Researcher: The binder covers a greasy loop and the neighbouring strand of BPI fold-containing family B member 3-like isoform X1, from Bifurcata.
The target sequence is MTGSGSANLTKGAGKQFLTTDLSSVIPKISEKFSTPQPLVVKIRDSKFPLISMNSKSTMVQQALFTDVCTSGQTVLHLQANSIFKATLSVSDGKLFISLSQKSFDIVQASSSIGSSNAQKLHDWINSIYTHSYLPAMNGMLSRGITLPSILNDKWIKVNIALFQVLQGHRRMA
The starting minibinder is MSKKEKKLEKLHEELKKELKEISEKEDVIIGDPEIKYEDGKLYVAILYDLKEEGLQALVEVVPDVPDEDFEEE

Structure prediction before any mutation:
């Protein structure tokens, strides 16, 4: 993953994505690609402001754009809203954050190769977010956030608030 | 400036120095910290930029700092 919140995913749960994985989602895909072809799932974070639900330290809402590509062409475009739950721990002066999927909704989808089954598309993309995108994000977070030692390592209470940064806005401080 | 305000300012400057060192050593973006003293407790809020384009974490901690150290100035 780059520092822009985008990812190009070729595998889920250790298995390469193939056009045959989509045959129940977009039935005409097997007509278009008679042999299994590799898929790339390109996920990009939306930079447009989201209406911020007042999320306390454990919930994050994120708008994501996804392109599913094969053989140099894009076969599926979609926009999704995802809510992540953050799990927090402190160890050895570091704060660790882990994200898990709480909810996932497709807002808009279009296919260049025929109609798609909406429920099966939802389940397929949600599985990719859960098993490929979130592990990549959590891999980046696994380094931990170094807390300042000047304040003593004994914590009475740790509160975390996660925010999506709105373009052009300053946060407090 | 009262003794309490001077102690908070000194703590704030020391915290900024340490956070700057962390930011440089670990190549992460960290905003200026906020410190407040409320209801006999010291609160420290630190903003970390986890992703260039999309996610910031505001980390609020309540350190184990005795109130008497803060109020005996």
How do they meet?

Modeller: The binder's first helix and second strand cover the target's loop from Ile145 to Leu151, while its third strand pairs backbones with the target's Lys157 to Val165. Every structure and outcome here is a computed prediction, not a measurement.

Researcher: What does E34L+E60D do?

Modeller: Predicted binding is essentially unchanged, so the starting design remains the incumbent, our best so far. The binder's first-strand Glu34 only grazes the target, and leucine finds no lasting contact. In the third strand, Asp60 keeps the backbone hydrogen bond to the target's Asn159, which needs no particular side chain.

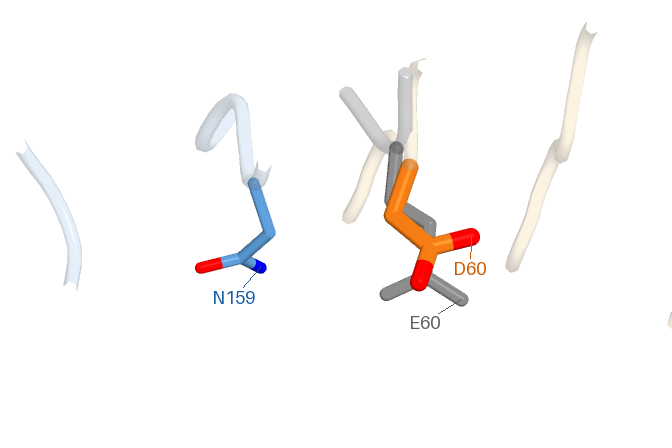
E60D beside the target's Asn159, with the old side chain gray, the new one orange and target residues blue. Dashes in these pictures mark polar contacts in a single prediction; some don't hold up in repeat predictions, and the text doesn't count them.

Researcher: And E26D+L50Y?

Modeller: The modelled interface improves, and this variant becomes the incumbent. Helix residue Asp26 still hydrogen-bonds to the target's Thr146 and adds a backbone hydrogen bond with Arg143. In the second strand, Tyr50 touches the target's Ile145 as leucine did, but also reaches Arg143, whose long side chain suits an aromatic face. The binder shifts, and its Glu53 gains a salt bridge to that arginine. Either swap could be responsible.

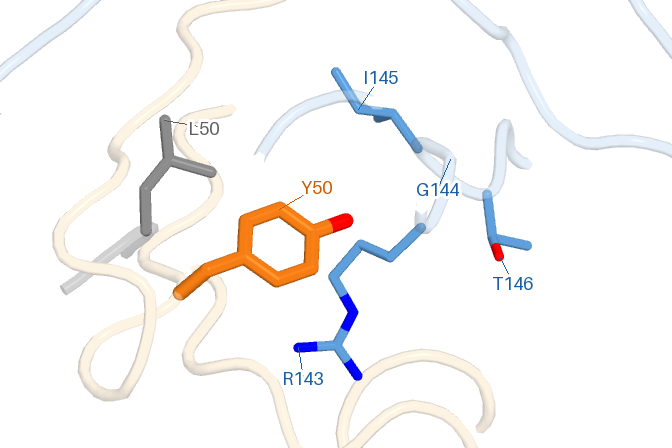
L50Y near the target's Arg143 to Thr146, with the old binder laid onto the new pose.

Researcher: How about Q56Y+L58V in the third strand?

Modeller: Predicted binding is reduced, so both are dropped. Gln56 rests against the target's Phe163, and Leu58 hardly engages. After a shift, both replacements touch Phe163 and form backbone hydrogen bonds, while Tyr56 also reaches the target's Val165. These added contacts don't explain the decline.

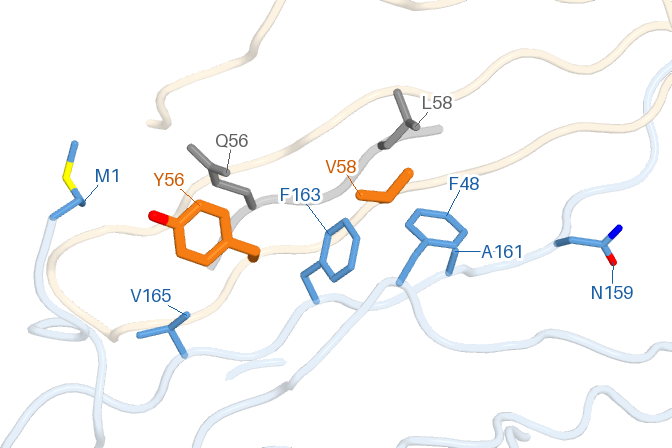
Q56Y+L58V with target residues including Ala161, Phe163 and Val165.

Researcher: What happens with E18S+L42K?

Modeller: This variant is predicted to bind more weakly, and the incumbent stays. From the helix, Glu18 hydrogen-bonds to the target's Ser149 side chain and the backbone of Ser149 and Ile150. Serine, probably too short to reach, keeps only a contact with Pro148. Binder position 42 has no steady target contact either way, though a charge there might disturb the fold.

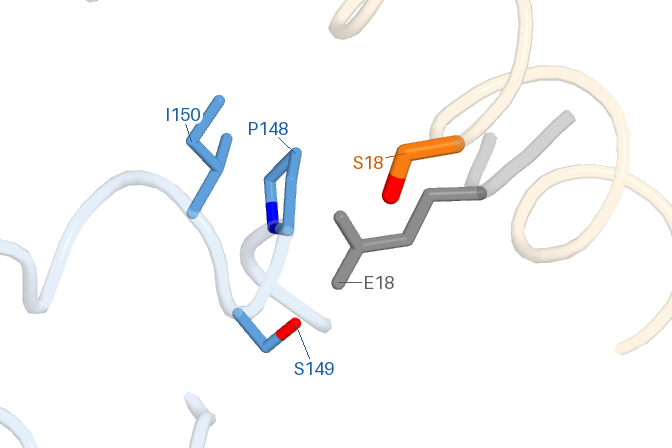
E18S beside the target's Pro148, Ser149 and Ile150.

Researcher: What of Y50L+E53D?

Modeller: The modelled interface deteriorates, so neither is kept. Leu50 holds the target's Ile145 but loses Arg143. In the binder's loop, Asp53 still touches the target's Met140 but gives up glutamate's salt bridge to Arg143. Releasing that arginine from both positions is the likely cost.

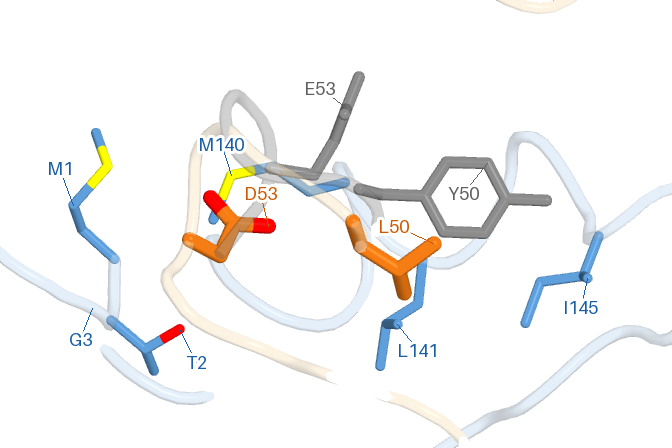
Y50L+E53D near the target's Met140, Leu141 and Ile145, with the old binder laid onto the new pose.

Researcher: Take L19N+L42M+L55F.

Modeller: Predicted binding is sharply reduced, and the variant is discarded. It has no reliable placement, so its contacts are unknown. In the incumbent, Leu19 lies against the target's Pro148, Leu55 against Leu162, and Leu42 makes no steady contact. Polar asparagine may suit the proline poorly, or phenylalanine may crowd the strand pairing.

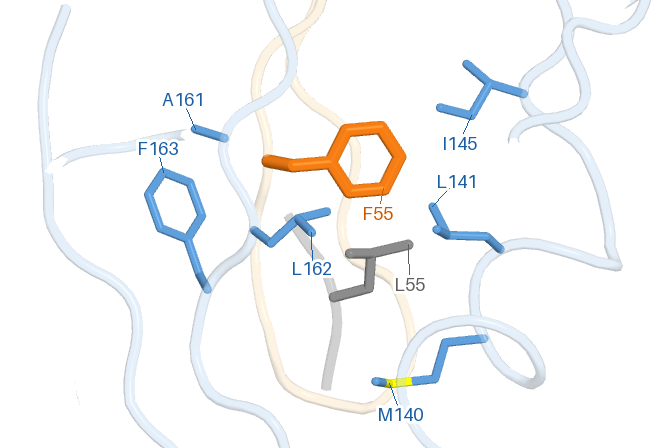
L55F near the target's Met140, Ile145 and Leu162, with the variant laid onto the incumbent's pose.

Researcher: How does Y50V+Q56L fare?

Modeller: It is computed to be strongly unfavorable, with no convincing pose, and the incumbent stands. Short, branched valine probably cannot span the target's Arg143 and Ile145 as Tyr50 does. Leucine also replaces the glutamine lying on the target's Phe163, so the cause stays uncertain.

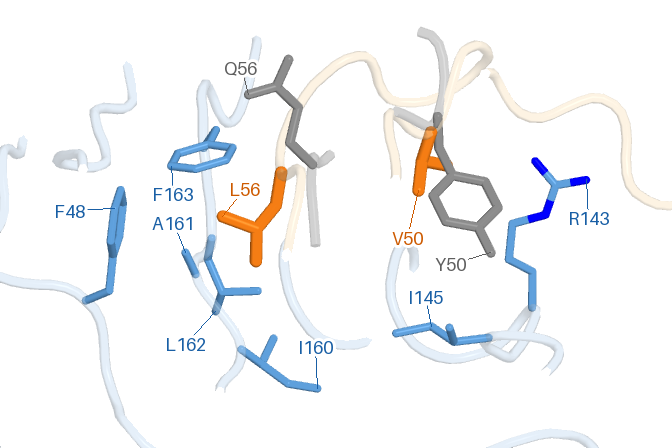
Y50V+Q56L near the target's Arg143, Ile145 and Phe163, with the variant laid onto the incumbent's pose.

Researcher: And L19V+Y48S+E60D?

Modeller: The modelled interface deteriorates badly, leaving no dependable arrangement and nothing to keep. Second-strand Tyr48 covers the target's Ile145 and Thr146 and hydrogen-bonds to the latter's backbone, which serine could hardly match. Valine shortens the side chain facing Pro148. E60D was tolerated earlier, but the incumbent's Glu60 now contacts and hydrogen-bonds to the target's Asn159, so it could contribute too.

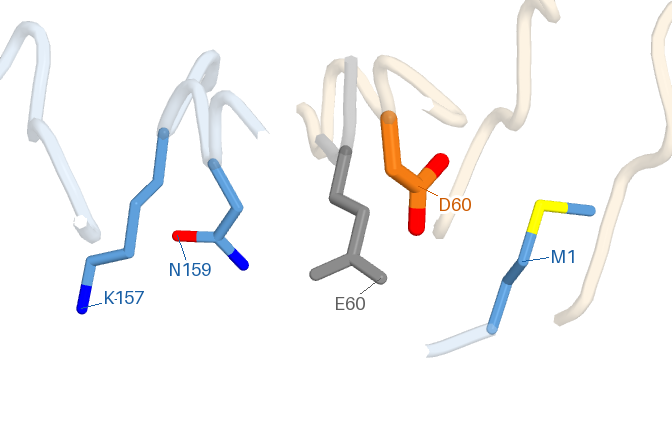
E60D near the target's Lys157 and Asn159, with the variant laid onto the incumbent's pose.

Researcher: What about L11V+D26E+Y50H?

Modeller: These swaps are predicted to destabilize the complex greatly, and are set aside. The binder finds no clear position. The swaps alter Leu11, which touches the target's Ile150, and both Asp26 and Tyr50, which engage Arg143. Histidine is smaller and more polar than tyrosine and may cover that patch less well.

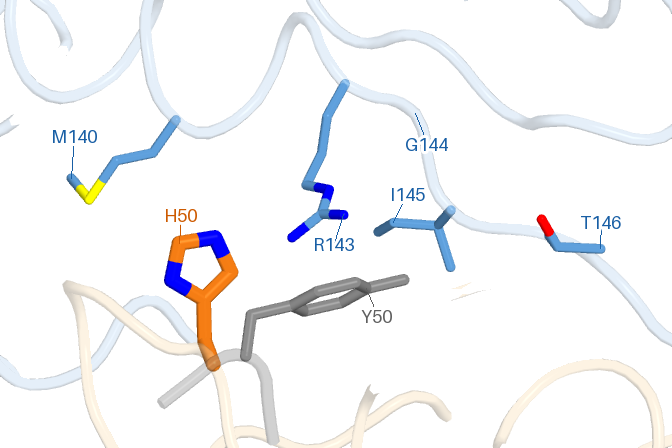
Y50H near the target's Arg143 to Thr146, with the variant laid onto the incumbent's pose.

Researcher: Consider E53D+G54P.

Modeller: Predicted binding is reduced, so the incumbent holds. Asp53 again loses the target's Arg143, suggesting that charge without reach is insufficient. Like the glycine it replaces, Pro54 only brushes the target, but it stiffens the start of the third strand and lacks a backbone hydrogen-bond donor. The binder shifts, and its Leu55 trades the target's Leu162 for Met137.

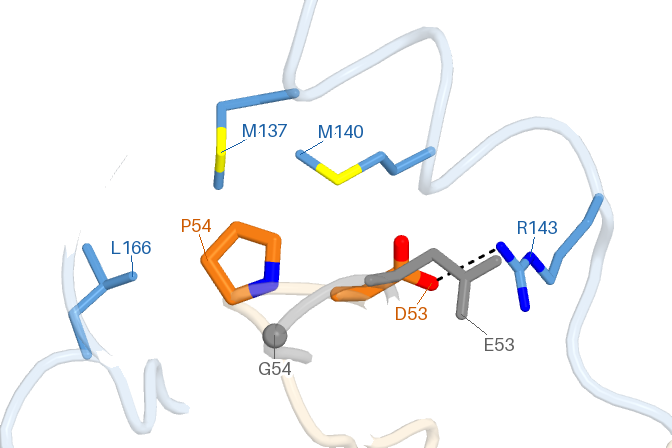
E53D+G54P near the target's Met137, Met140 and Arg143, with the old binder laid onto the new pose.

Researcher: What comes of L11M+Y50E+E52D?

Modeller: The variant is predicted to bind far more weakly, has no trustworthy pose, and is dropped. Glutamate might attract the target's Arg143, but it replaces Tyr50's ring with a charge beside greasy Ile145. Methionine also alters the residue facing the target's Ile150, whereas the binder's Glu52 has no lasting contact to lose.

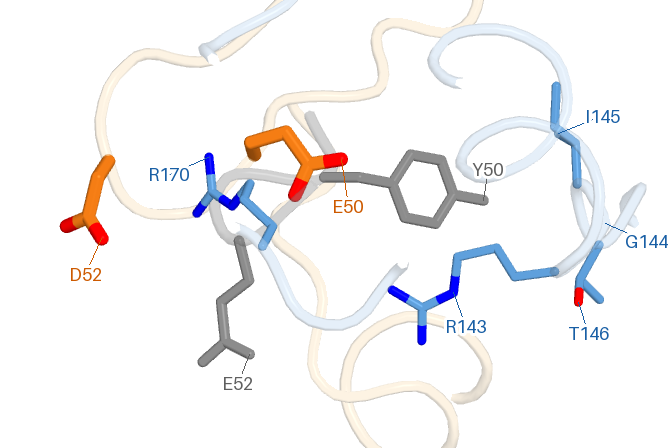
Y50E+E52D near the target's Arg143, Ile145 and Arg170, with the variant laid onto the incumbent's pose.

Researcher: And L15F+E53H?

Modeller: Predicted binding is about unchanged, so the incumbent is retained. His53 stays against the target's Met140 and Arg143, with a hydrogen bond replacing the salt bridge. In the helix, Phe15 adds the target's Ile150 to its Pro148 contact, but the shifted binder's Leu11 loses Ile150 and its Ile22 loses Pro148. Gains and losses may cancel.

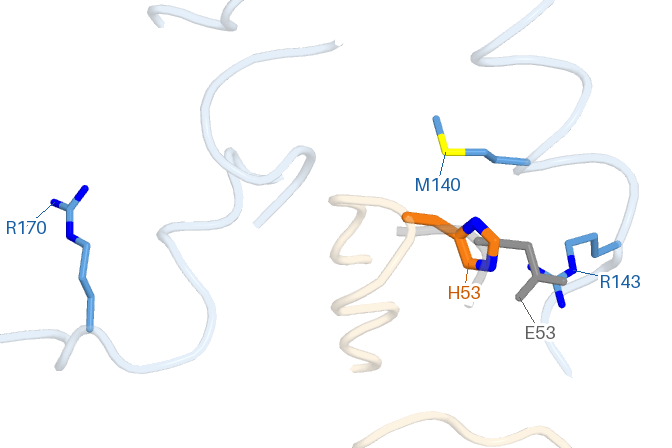
E53H with the target's Met140, Arg143 and Arg170.

Researcher: How about I46L+L58N+V61F?

Modeller: The combination is predicted to stabilize the complex and becomes the incumbent. Second-strand Leu46 keeps the target's Pro148 and adds Leu151. Asn58 makes a backbone hydrogen bond with the target's Asn159, which leucine only skimmed. Val61 touched just Trp155, whereas Phe61 reaches the target's Leu147, Leu151, Lys154 and Trp155. Filling that largely hydrophobic patch plausibly helps, though no variant separates the three swaps.

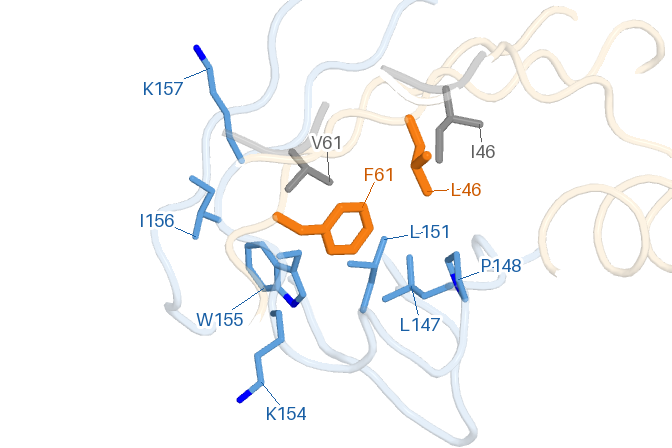
I46L+V61F with target residues including Leu147, Pro148, Leu151 and Trp155.

Researcher: What does K4R+D69E do?

Modeller: It is predicted to bind more tightly and takes over as the incumbent. Both swaps preserve charge, one early in the helix and one in the tail. Neither position touches the target steadily, before or after, so contacts leave this gain unexplained.

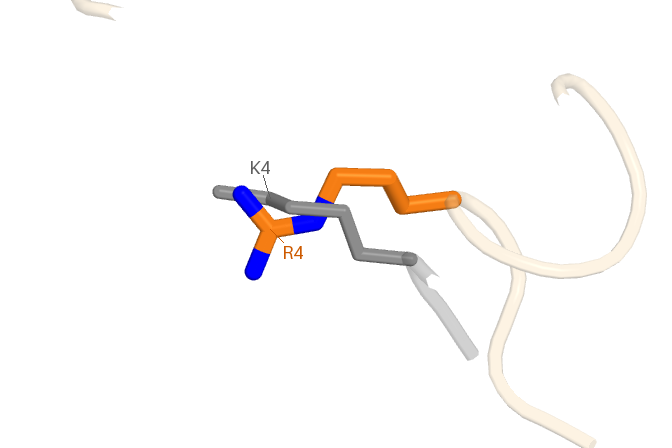
K4R, with no target residue close enough to be drawn.

Researcher: And L15M+E18D?

Modeller: The pair is computed to be highly unfavorable and is not kept. Met15 retains the target's Pro148 and Leu151 but loses leucine's contact with Ile150. Asp18 still bonds to the backbone of the target's Ser149, but no longer packs against that residue or bonds to its side chain. As with serine here, shorter reach may weaken the modelled grip.

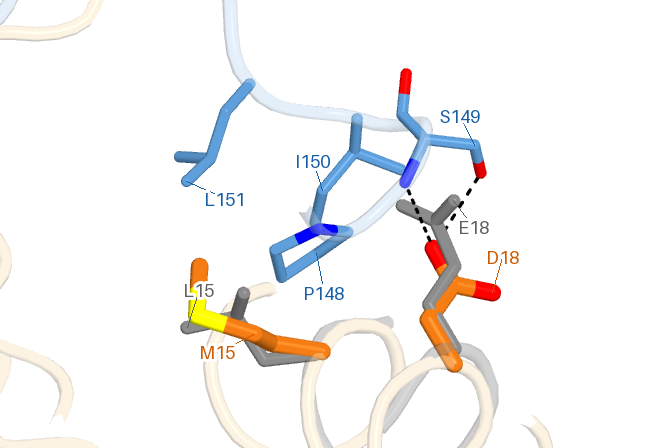
L15M+E18D with the target's Pro148 to Leu151.

Researcher: Which design is best overall?

Modeller: The one carrying K4R+E26D+I46L+L50Y+L58N+V61F+D69E. It has a confidently modelled interface and is predicted to bind far more tightly than the start.
Its sequence is MSKREKKLEKLHEELKKELKEISEKDDVIIGDPEIKYEDGKLYVALLYDYKEEGLQANVEFVPDVPDEEFEEE

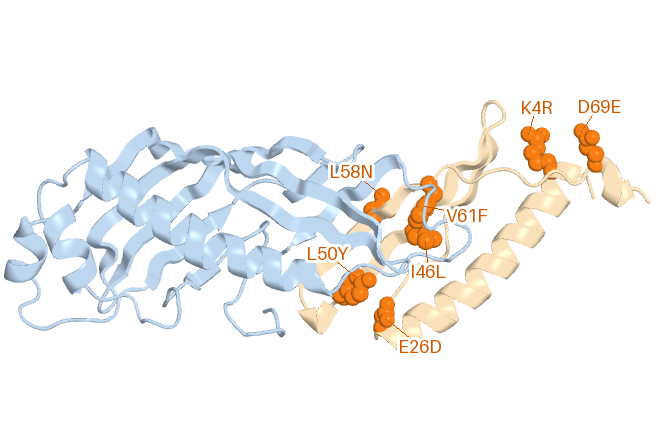
The final complex, with the target pale blue, the binder pale orange and side chains that differ from the start as orange spheres.

Researcher: So what does this target want from a binder?

Modeller: The predictions favor hydrophobic cover for the target's Pro148 to Leu151, supplied by the binder's Leu15, Leu19, Ile22 and Leu46, with a long Glu18 reaching Ser149. Around the target's Arg143 to Thr146, they favor tyrosines at binder positions 48 and 50, Asp26, and a residue at 53 that reaches the arginine, either glutamate or histidine. The binder's third strand pairs through its backbone, with Leu55 on the target's Leu162 and aromatic Phe61 against Leu147, Leu151 and Trp155.

They disfavor shortening binder positions 18 or 48, replacing Tyr50 with something smaller, aspartate at 53 and proline at 54. Because the swaps come in groups, these preferences for individual positions remain inferences.